# Substitutions in a minibinder against a NUDIX hydrolase domain-containing protein

The target was a NUDIX hydrolase domain-containing protein from the Rhizobium/Agrobacterium group.

Target sequence: MLANDNKSPSGDLAREIAQAGAICYRRADDGRLEVLMVGSRRNGRWGVPKGHLAAGESSDLTASRESFEEAGVIGSVDRAVFGSFTYRKDSTPHRYHVAVHLLEVTGISDDYPEKTIRKKAWFPLDAAVTEASQPGLRALMVKLANSMRVPSF

Starting binder sequence: MDERTALTLLISLSRFFKRARRRDSDRSHRNFLQVFEVVRRFARDHPELYDEAMAIYRRYEAFRRSR

Computed backbone of the complex, before any changes:
């Protein structure tokens, strides 16, 4: 019986770390969707704004706050989790679980905390599908592309 | 601007205030003021956000005077 006693010897190396992030989108003048992506601080690889939940902070608020801090994004965040993905960093055994919210961008601040340490760019949604470095994030971009195909009426 | 967007900005401002108070370095103070200026600009047409941001700023000023 291995009830609860033997996960201890290296339990701090096996943790799954909870995060939240946002797919920050806008509709371009031609009606196509665009997504604001940020480069990772370490490698510059394209992803979405994301980070650890603050004490008492729900995942939607975390996603919105990180979008402001990492990319200057101001917008309307959906309270519902759109989807999630897991990733690992090269240098650590930790697994990061990211709850992803949709965020409709209504404004961009030119000043924000991480302006000088992260690149950012708008991508057509189709390009975001290929540019996102994490496979699980690419799957969420595909999901968004499929769900945002709303007929013009 | 909706309530959750305003809350997002206030949470960020409060986090940078706590960081500035804890570290009490020139960089931490500049970072707080940077976030405050952003929030103030977006609060121009949002009186409730402006009032709450100013409340945080006054606590920051009181801290700076107590150094």
């Amino acid at each position: 019986m291995l009830a609860n006693d033997n996960k201890s010897p290296s339990g701090d190396l096996a943790r799954e770390i909870a995060q939240a992030g946002a797919i920050c989108y806008r509709r371009a003048d031609d009606g196509r969707l665009e997504v604001l992506m940020v480069g990772s601080r370490r490698n510059g690889r394209w992803g979405v704004p994301k980070g650890h939940l603050a004490a008492g902070e729900s995942s939607d608020l975390t996603a919105s706050r990180e979008s402001f801090e990492e990319a200057g994004v101001i917008g309307s965040v959906d309270r519902a989790v759109f989807g999630s993905f897991t990733y690992r960093k090269d240098s650590t055994p930790h697994r990061y679980h990211v709850a992803v919210h949709l965020l409709e961008v209504t404004g961009i601040s030119d000043d924000y905390p991480e302006k000088t340490i992260r690149k950012k760019a708008w991508f057509p949604l189709d390009a975001a599908v290929t540019e996102a470095s994490q496979p699980g994030l690419r799957a969420l971009m595909v999901k968004l592309a499929n769900s945002m195909r709303v007929p013009s009426f | 601007m909706d309530e959750r967007t305003a809350l997002t900005l206030l949470i960020s401002l409060s986090r940078f205030f706590k960081r500035a108070r804890r570290r009490d370095s020139d960089r931490s103070h500049r970072n707080f003021l940077q976030v405050f200026e952003v929030v103030r600009r977006f609060a121009r047409d949002h009186p409730e956000l402006y009032d709450e941001a100013m409340a945080i700023y006054r606590r920051y000023e009181a801290f700076r005077r107590s150094r």

All structures and binding effects were computed rather than measured, and may be mistaken.

(1) The first variant applied T5D/T8V/F16H/V38I to the starting design, the initial baseline. In binder helix 1, Thr5 hydrogen-bonded to the backbone of target Gly75, Thr8 bonded to Ser64 and touched Arg65, and Phe16 lay against Glu69 and Pro113. Val38, in helix 2, contacted target Phe68 and Asp111. The variant's predicted affinity decreased sharply. No reliable binding mode emerged, and the loss could not be assigned to any one substitution.

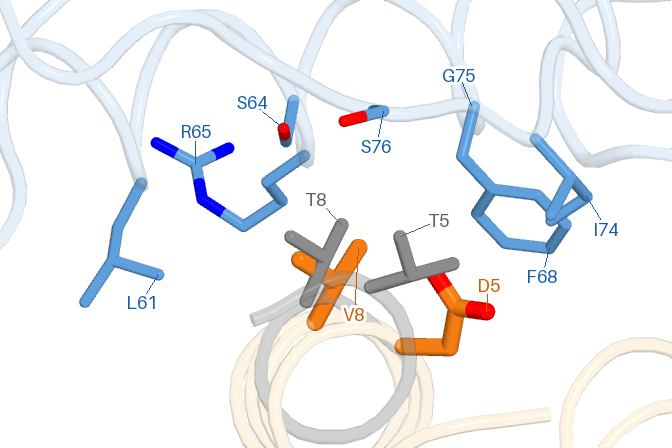
T8V and T5D, with old side chains in gray, new ones in orange, and target residues including Ser64, Arg65 and Gly75 in blue. Throughout, dashed lines are the polar contacts of just the one model drawn; the text follows the consensus of the predictions, so the two can differ.

(2) V35A shortened a helix 2 side chain that rested on target Phe68 and Pro113. With V35A, the binder's modelled affinity fell steeply. The binder could no longer be placed with confidence, suggesting that a methyl group was too small to fill the space beside these nonpolar rings.

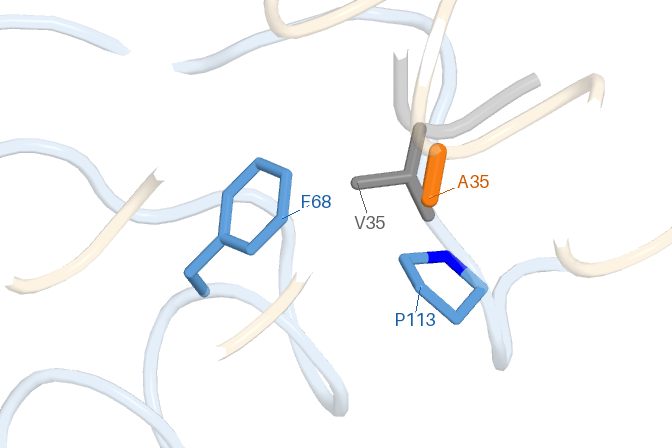
V35A beside target Phe68 and Pro113.

(3) F42A removed an aromatic ring in helix 2 that contacted target Ile74 and Ser109. In a word, predicted binding was worse. The geometry of the complex became uncertain, plausibly because alanine could not cover the hydrophobic side chain of Ile74.

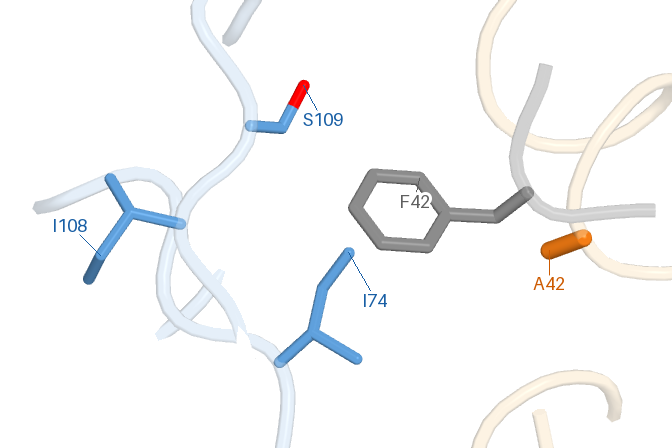
F42A with target Ile74, Ile108 and Ser109.

(4) L9M replaced the helix 1 leucine that lay against target Phe68 and Ile74. After L9M, the binder showed a loss in computed affinity relative to the baseline. Methionine only grazed Ile74 and no longer engaged Phe68. Although also hydrophobic, its flexible, unbranched chain probably fitted the site less snugly.

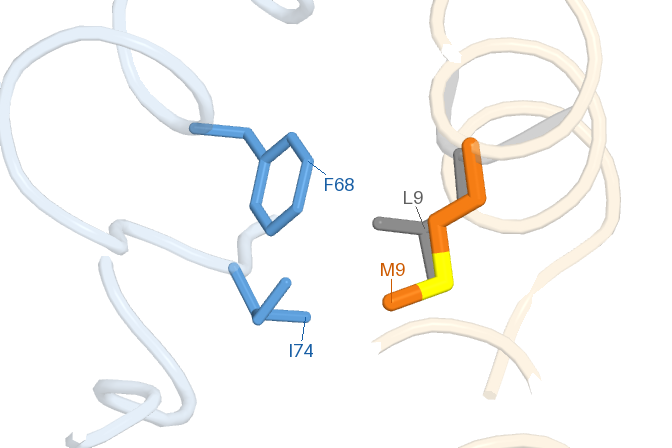
L9M near target Phe68 and Ile74.

(5) L9A reduced the same leucine, the neighbour of target Phe68 and Ile74, to a methyl side chain. The variant's predicted affinity decreased greatly. No dependable arrangement of the two proteins was found. Together with the milder effect of methionine, this implied that nonpolar volume mattered here as well as shape.

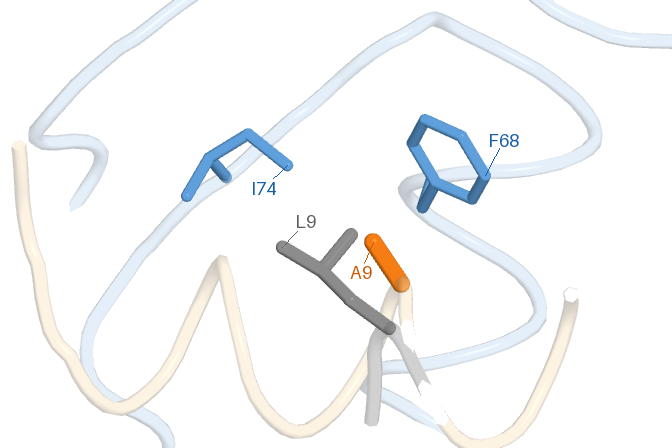
L9A laid onto the earlier design's pose, with target Phe68 and Ile74.

(6) T5K put lysine in place of the helix 1 threonine that hydrogen-bonded to the backbone of target Gly75. With T5K, the expected affinity fell far below the baseline. The binding mode was unresolved, but a charged group may have been poorly accommodated beside target Ile74, where it would have had to shed some of its surrounding water.

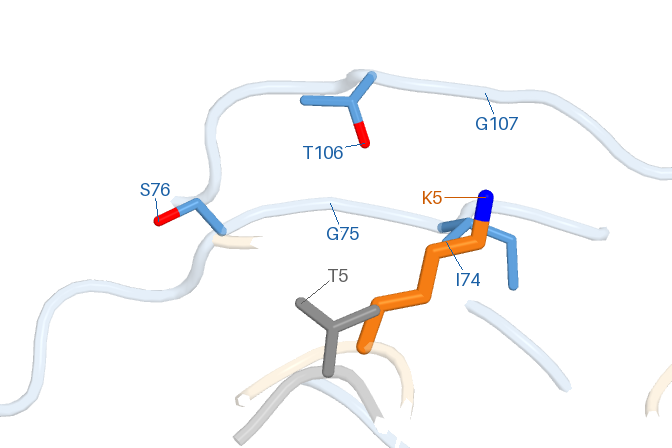
T5K superimposed on the earlier design's pose, near target Ile74, Gly75 and Ser76.

(7) F42Y added a hydroxyl to the helix 2 ring that touched target Ile74 and Ser109. Put simply, predicted binding was better, and F42Y entered the baseline. Tyr42 kept the Ile74 contact but not the one with Ser109, and binder Asp2 lost its hydrogen bond to target Ser76. The comparison with alanine suggested that a ring was useful, although the contacts did not explain the hydroxyl's advantage.

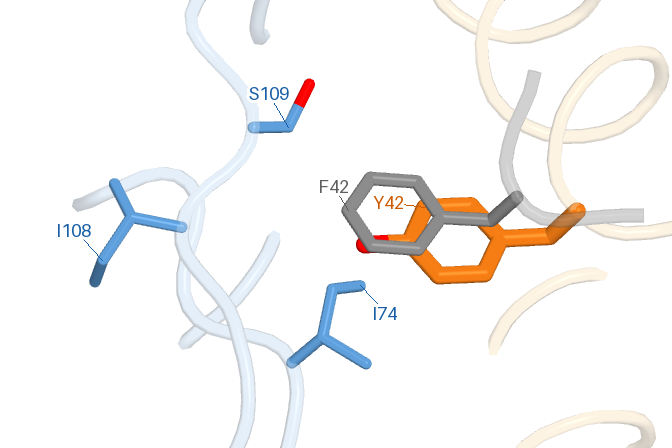
F42Y alongside target Ile74, Ile108 and Ser109.

(8) S12A removed the hydroxyl of a helix 1 serine that sat against target Arg65, Phe68 and Glu69 and hydrogen-bonded to the last. After S12A, the binder lost predicted affinity relative to the new baseline. Alanine still touched Arg65 and Phe68 but not Glu69, and binder Gln34 lost its packing and backbone hydrogen bond with target Tyr112. The serine had probably served as a compact donor to the Glu69 carboxylate.

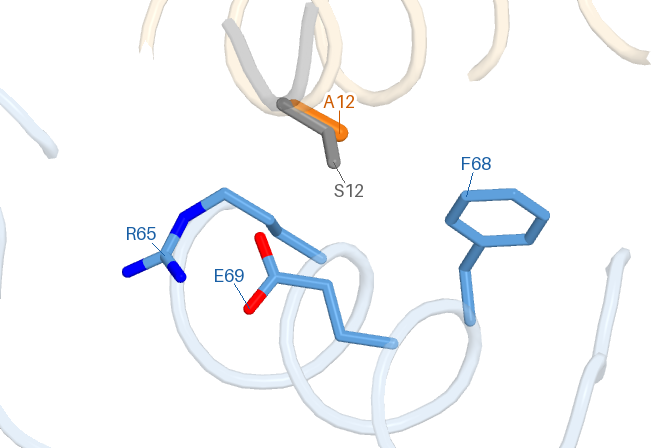
S12A facing target Arg65, Phe68 and Glu69.

(9) R4P replaced an arginine early in helix 1 that formed a salt bridge with target Asp60, hydrogen-bonded to Ser58 and lay along Leu61, close to the like-charged Arg79. The variant's computed affinity decreased markedly. Proline merely brushed target Leu61 and Val77. The missing polar bonds were the likely cause, and a new salt bridge from binder Arg15 to target Glu69 did not compensate.

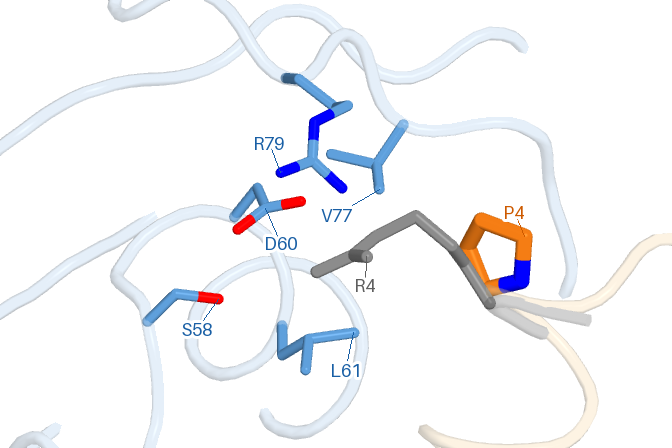
R4P among target Ser58, Asp60, Leu61, Val77 and Arg79.

(10) R27I changed a helix 2 arginine that made only glancing contact with target Ile117. With R27I, modelled affinity fell substantially. Isoleucine had no persistent partner. Elsewhere, binder Arg4 lost its bond to target Ser58, Ser12 its packing against Phe68, and Gln34 its bond to the Tyr112 backbone, while Arg15 gained salt bridges to target Glu66 and Glu69. The local contacts did not explain so large an effect, which may have reflected a shift across the interface.

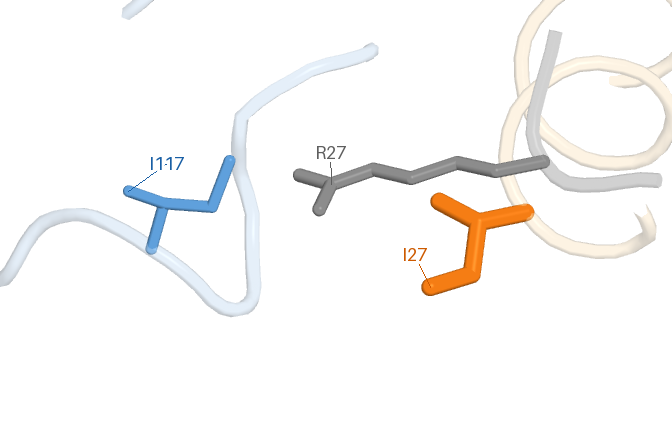
R27I with target Ile117.

(11) T5L exchanged the helix 1 threonine bonded to the backbone of target Gly75 for leucine. The binding prediction was, in a word, better, and T5L joined F42Y in the baseline. Leucine gave up the hydrogen bond and settled against target Ile74. Hydrophobic packing apparently outweighed that bond, and the earlier result with lysine looked more attributable to charge than to size.

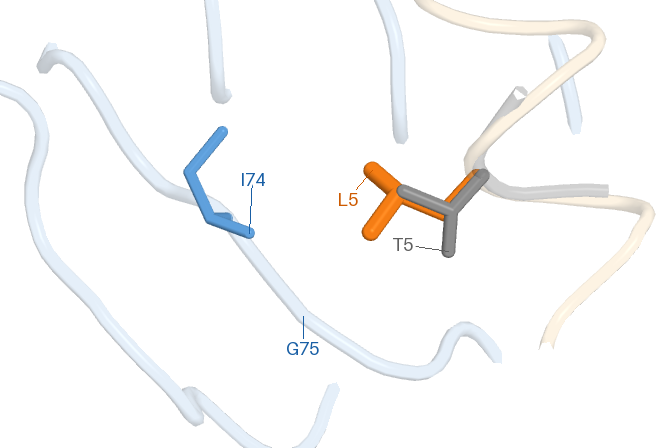
T5L next to target Ile74 and Gly75.

(12) L9Q introduced an amide at the helix 1 leucine, which in this baseline contacted target Phe68. After L9Q, the binder showed a large loss in expected affinity. No well-defined complex was obtained. Since glutamine is roughly as large as leucine, its polarity probably made it a poor partner for the aromatic ring.

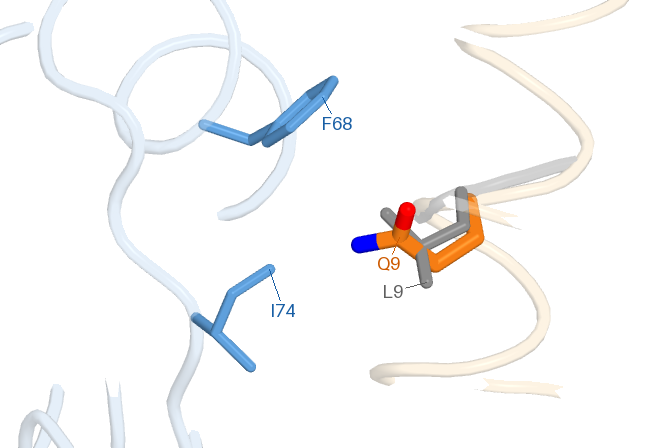
L9Q overlaid on the earlier design's pose, beside target Phe68 and Ile74.

(13) N31T altered a helix 2 asparagine that only just reached target Pro113. The variant's predicted affinity increased, and N31T was carried forward. Threonine packed against Pro113, and binder Val38 regained contact with target Asp111. The threonine methyl group likely offered the proline ring a better nonpolar surface than the amide had.

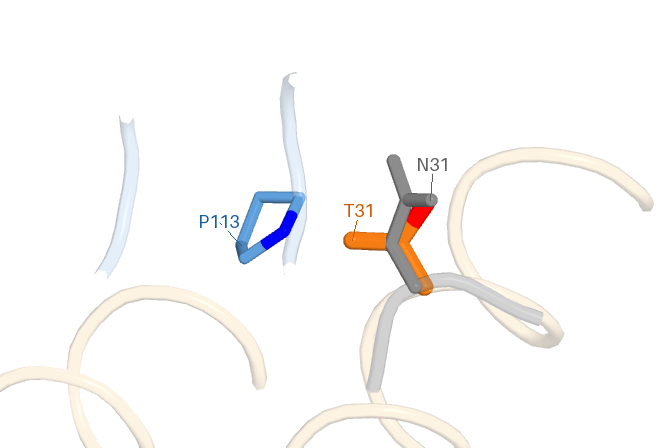
N31T beside target Pro113.

(14) L9A/R15H/Q34N/V38A changed both binder helices. In helix 1, Leu9 touched target Phe68 and Arg15 lay against the like-charged Arg65. In helix 2, Gln34 contacted target Asp111, and Val38 met both Phe68 and Asp111. With these substitutions, computed affinity fell sharply. The binder had no convincing placement. L9A had been very damaging alone and might have sufficed here, so the other substitutions could not be judged.

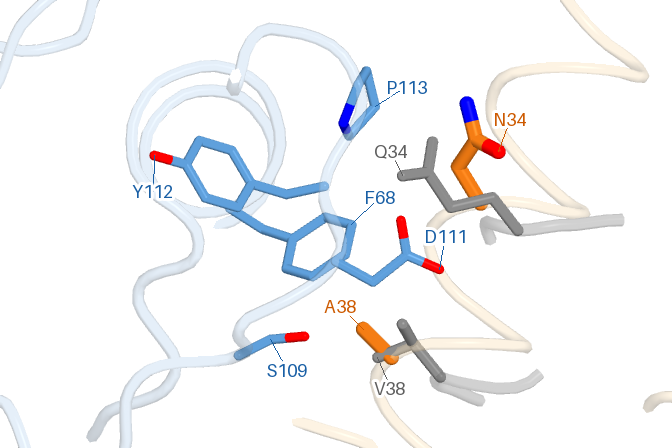
V38A and Q34N with target residues including Phe68, Asp111 and Tyr112.

(15) R4K substituted lysine for the helix 1 arginine that paired with target Asp60, bonded to Ser58 and touched Leu61 and Arg79. In short, predicted binding was far worse. Lysine retained the salt bridge and Leu61 contact but lost the Ser58 bond, and stayed near Arg79 without packing against it. Binder Asp2 and Leu7 also lost their respective contacts with target Ser76 and Leu61. Positive charge alone seemed insufficient, perhaps because arginine's broad guanidinium group could engage several neighbours at once.

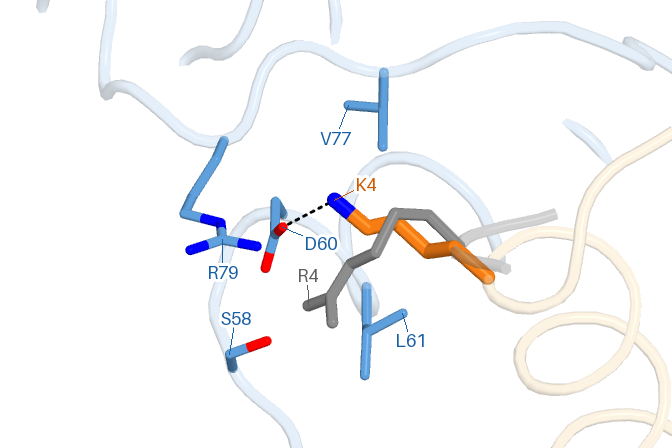
R4K with target Ser58, Asp60, Leu61, Val77 and Arg79.

(16) L5Q/T8V/Q34K/E37R also spanned both helices. Binder Leu5 rested on target Ile74, Thr8 bonded to Ser64 and touched Arg65, Gln34 contacted Asp111, and Glu37 had no stable partner. After these substitutions, the binder showed a gain in predicted affinity, and the variant became the baseline. Gln5 combined packing on target Ile74 with a hydrogen bond to the Gly75 backbone. Val8 lost the Ser64 bond but lay against target Leu61, Ser64 and Arg65. Lys34 formed a salt bridge with target Asp111 and touched Tyr112, while Arg37 skimmed Asp111. Both closer packing and complementary charge may have helped, but no substitution was isolated.

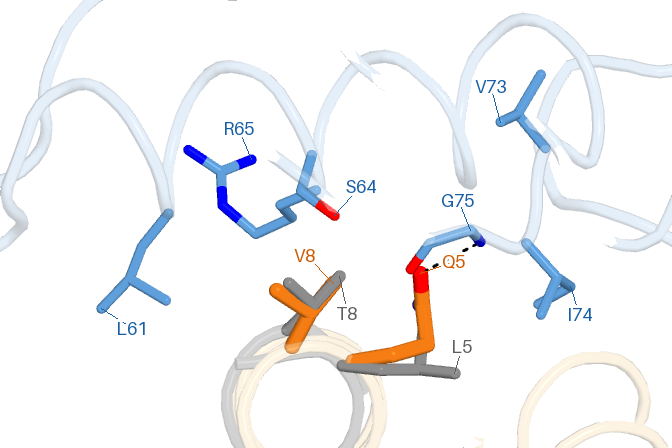
T8V and L5Q with target residues including Leu61, Ser64, Arg65, Ile74 and Gly75.

(17) I11L moved the branch point of a helix 1 side chain that leaned on target Arg65. The variant's modelled affinity was roughly maintained, and the substitution was not adopted. Leucine contacted target Glu57 and Leu61 instead, apparently an even exchange of packing.

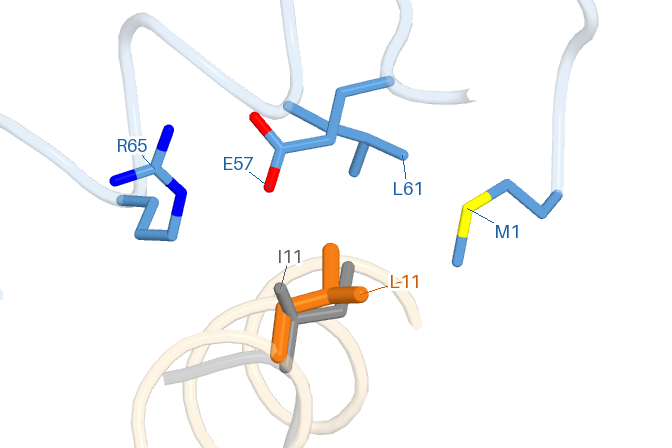
I11L near target Glu57, Leu61 and Arg65.

(18) R21E reversed the charge of a helix 1 residue with no sustained target contact. With R21E, predicted affinity stayed about where it was, and the baseline was unchanged. Glutamate likewise found no partner, consistent with a position outside the interface.

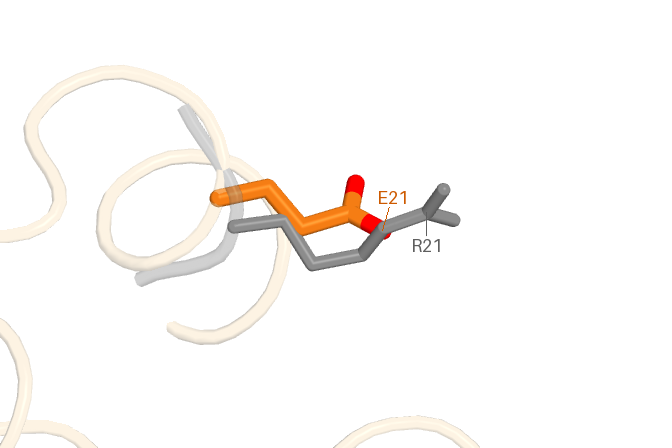
R21E, with no target residue close enough to be drawn.

The best design overall was variant 16, which carried T5Q/T8V/N31T/Q34K/E37R/F42Y relative to the start. It was predicted to bind far better than the starting design, through a confidently modelled interface.

Final binder sequence: MDERQALVLLISLSRFFKRARRRDSDRSHRTFLKVFRVVRRYARDHPELYDEAMAIYRRYEAFRRSR

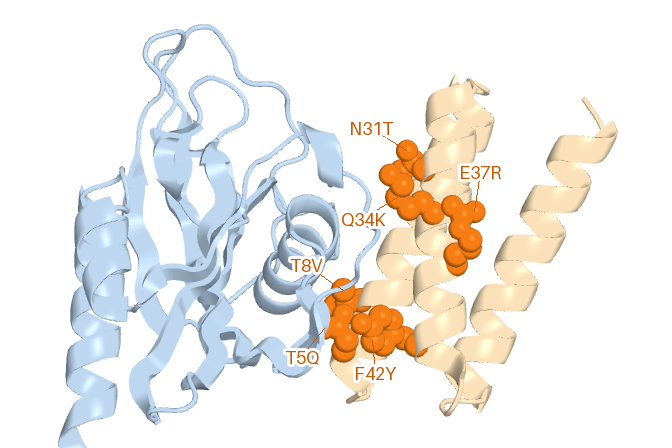
The final complex, with the target in pale blue, the binder in pale orange, and side chains differing from the start as orange spheres.

The predictions favored a binder that covered target Phe68, Ile74 and Pro113 with well-fitted nonpolar groups. On the binder, this meant leucine at position 9, valine at 35 and an aromatic ring, preferably tyrosine, at 42, with threonine at 31 adding to the Pro113 contact. Binder Phe16 and Val38 lined the same surface but were never varied alone. Position 5 suited an uncharged side chain able to reach target Ile74, either leucine or, within the final combination, glutamine.

Among polar contacts, the predictions favored binder Arg4 opposite target Asp60 and Leu61, and binder Ser12 as a donor to target Glu69. Valine at 8 and positive residues at 34 and 37, facing target Asp111, were supported only as part of a group. Leucine at 11 and glutamate at 21 made little difference. The predictions argued against alanine at 9, 12, 35 or 42, methionine or glutamine at 9, lysine at 5, and proline or even lysine at 4. They also disfavored isoleucine at 27, although the original arginine had scarcely reached the target.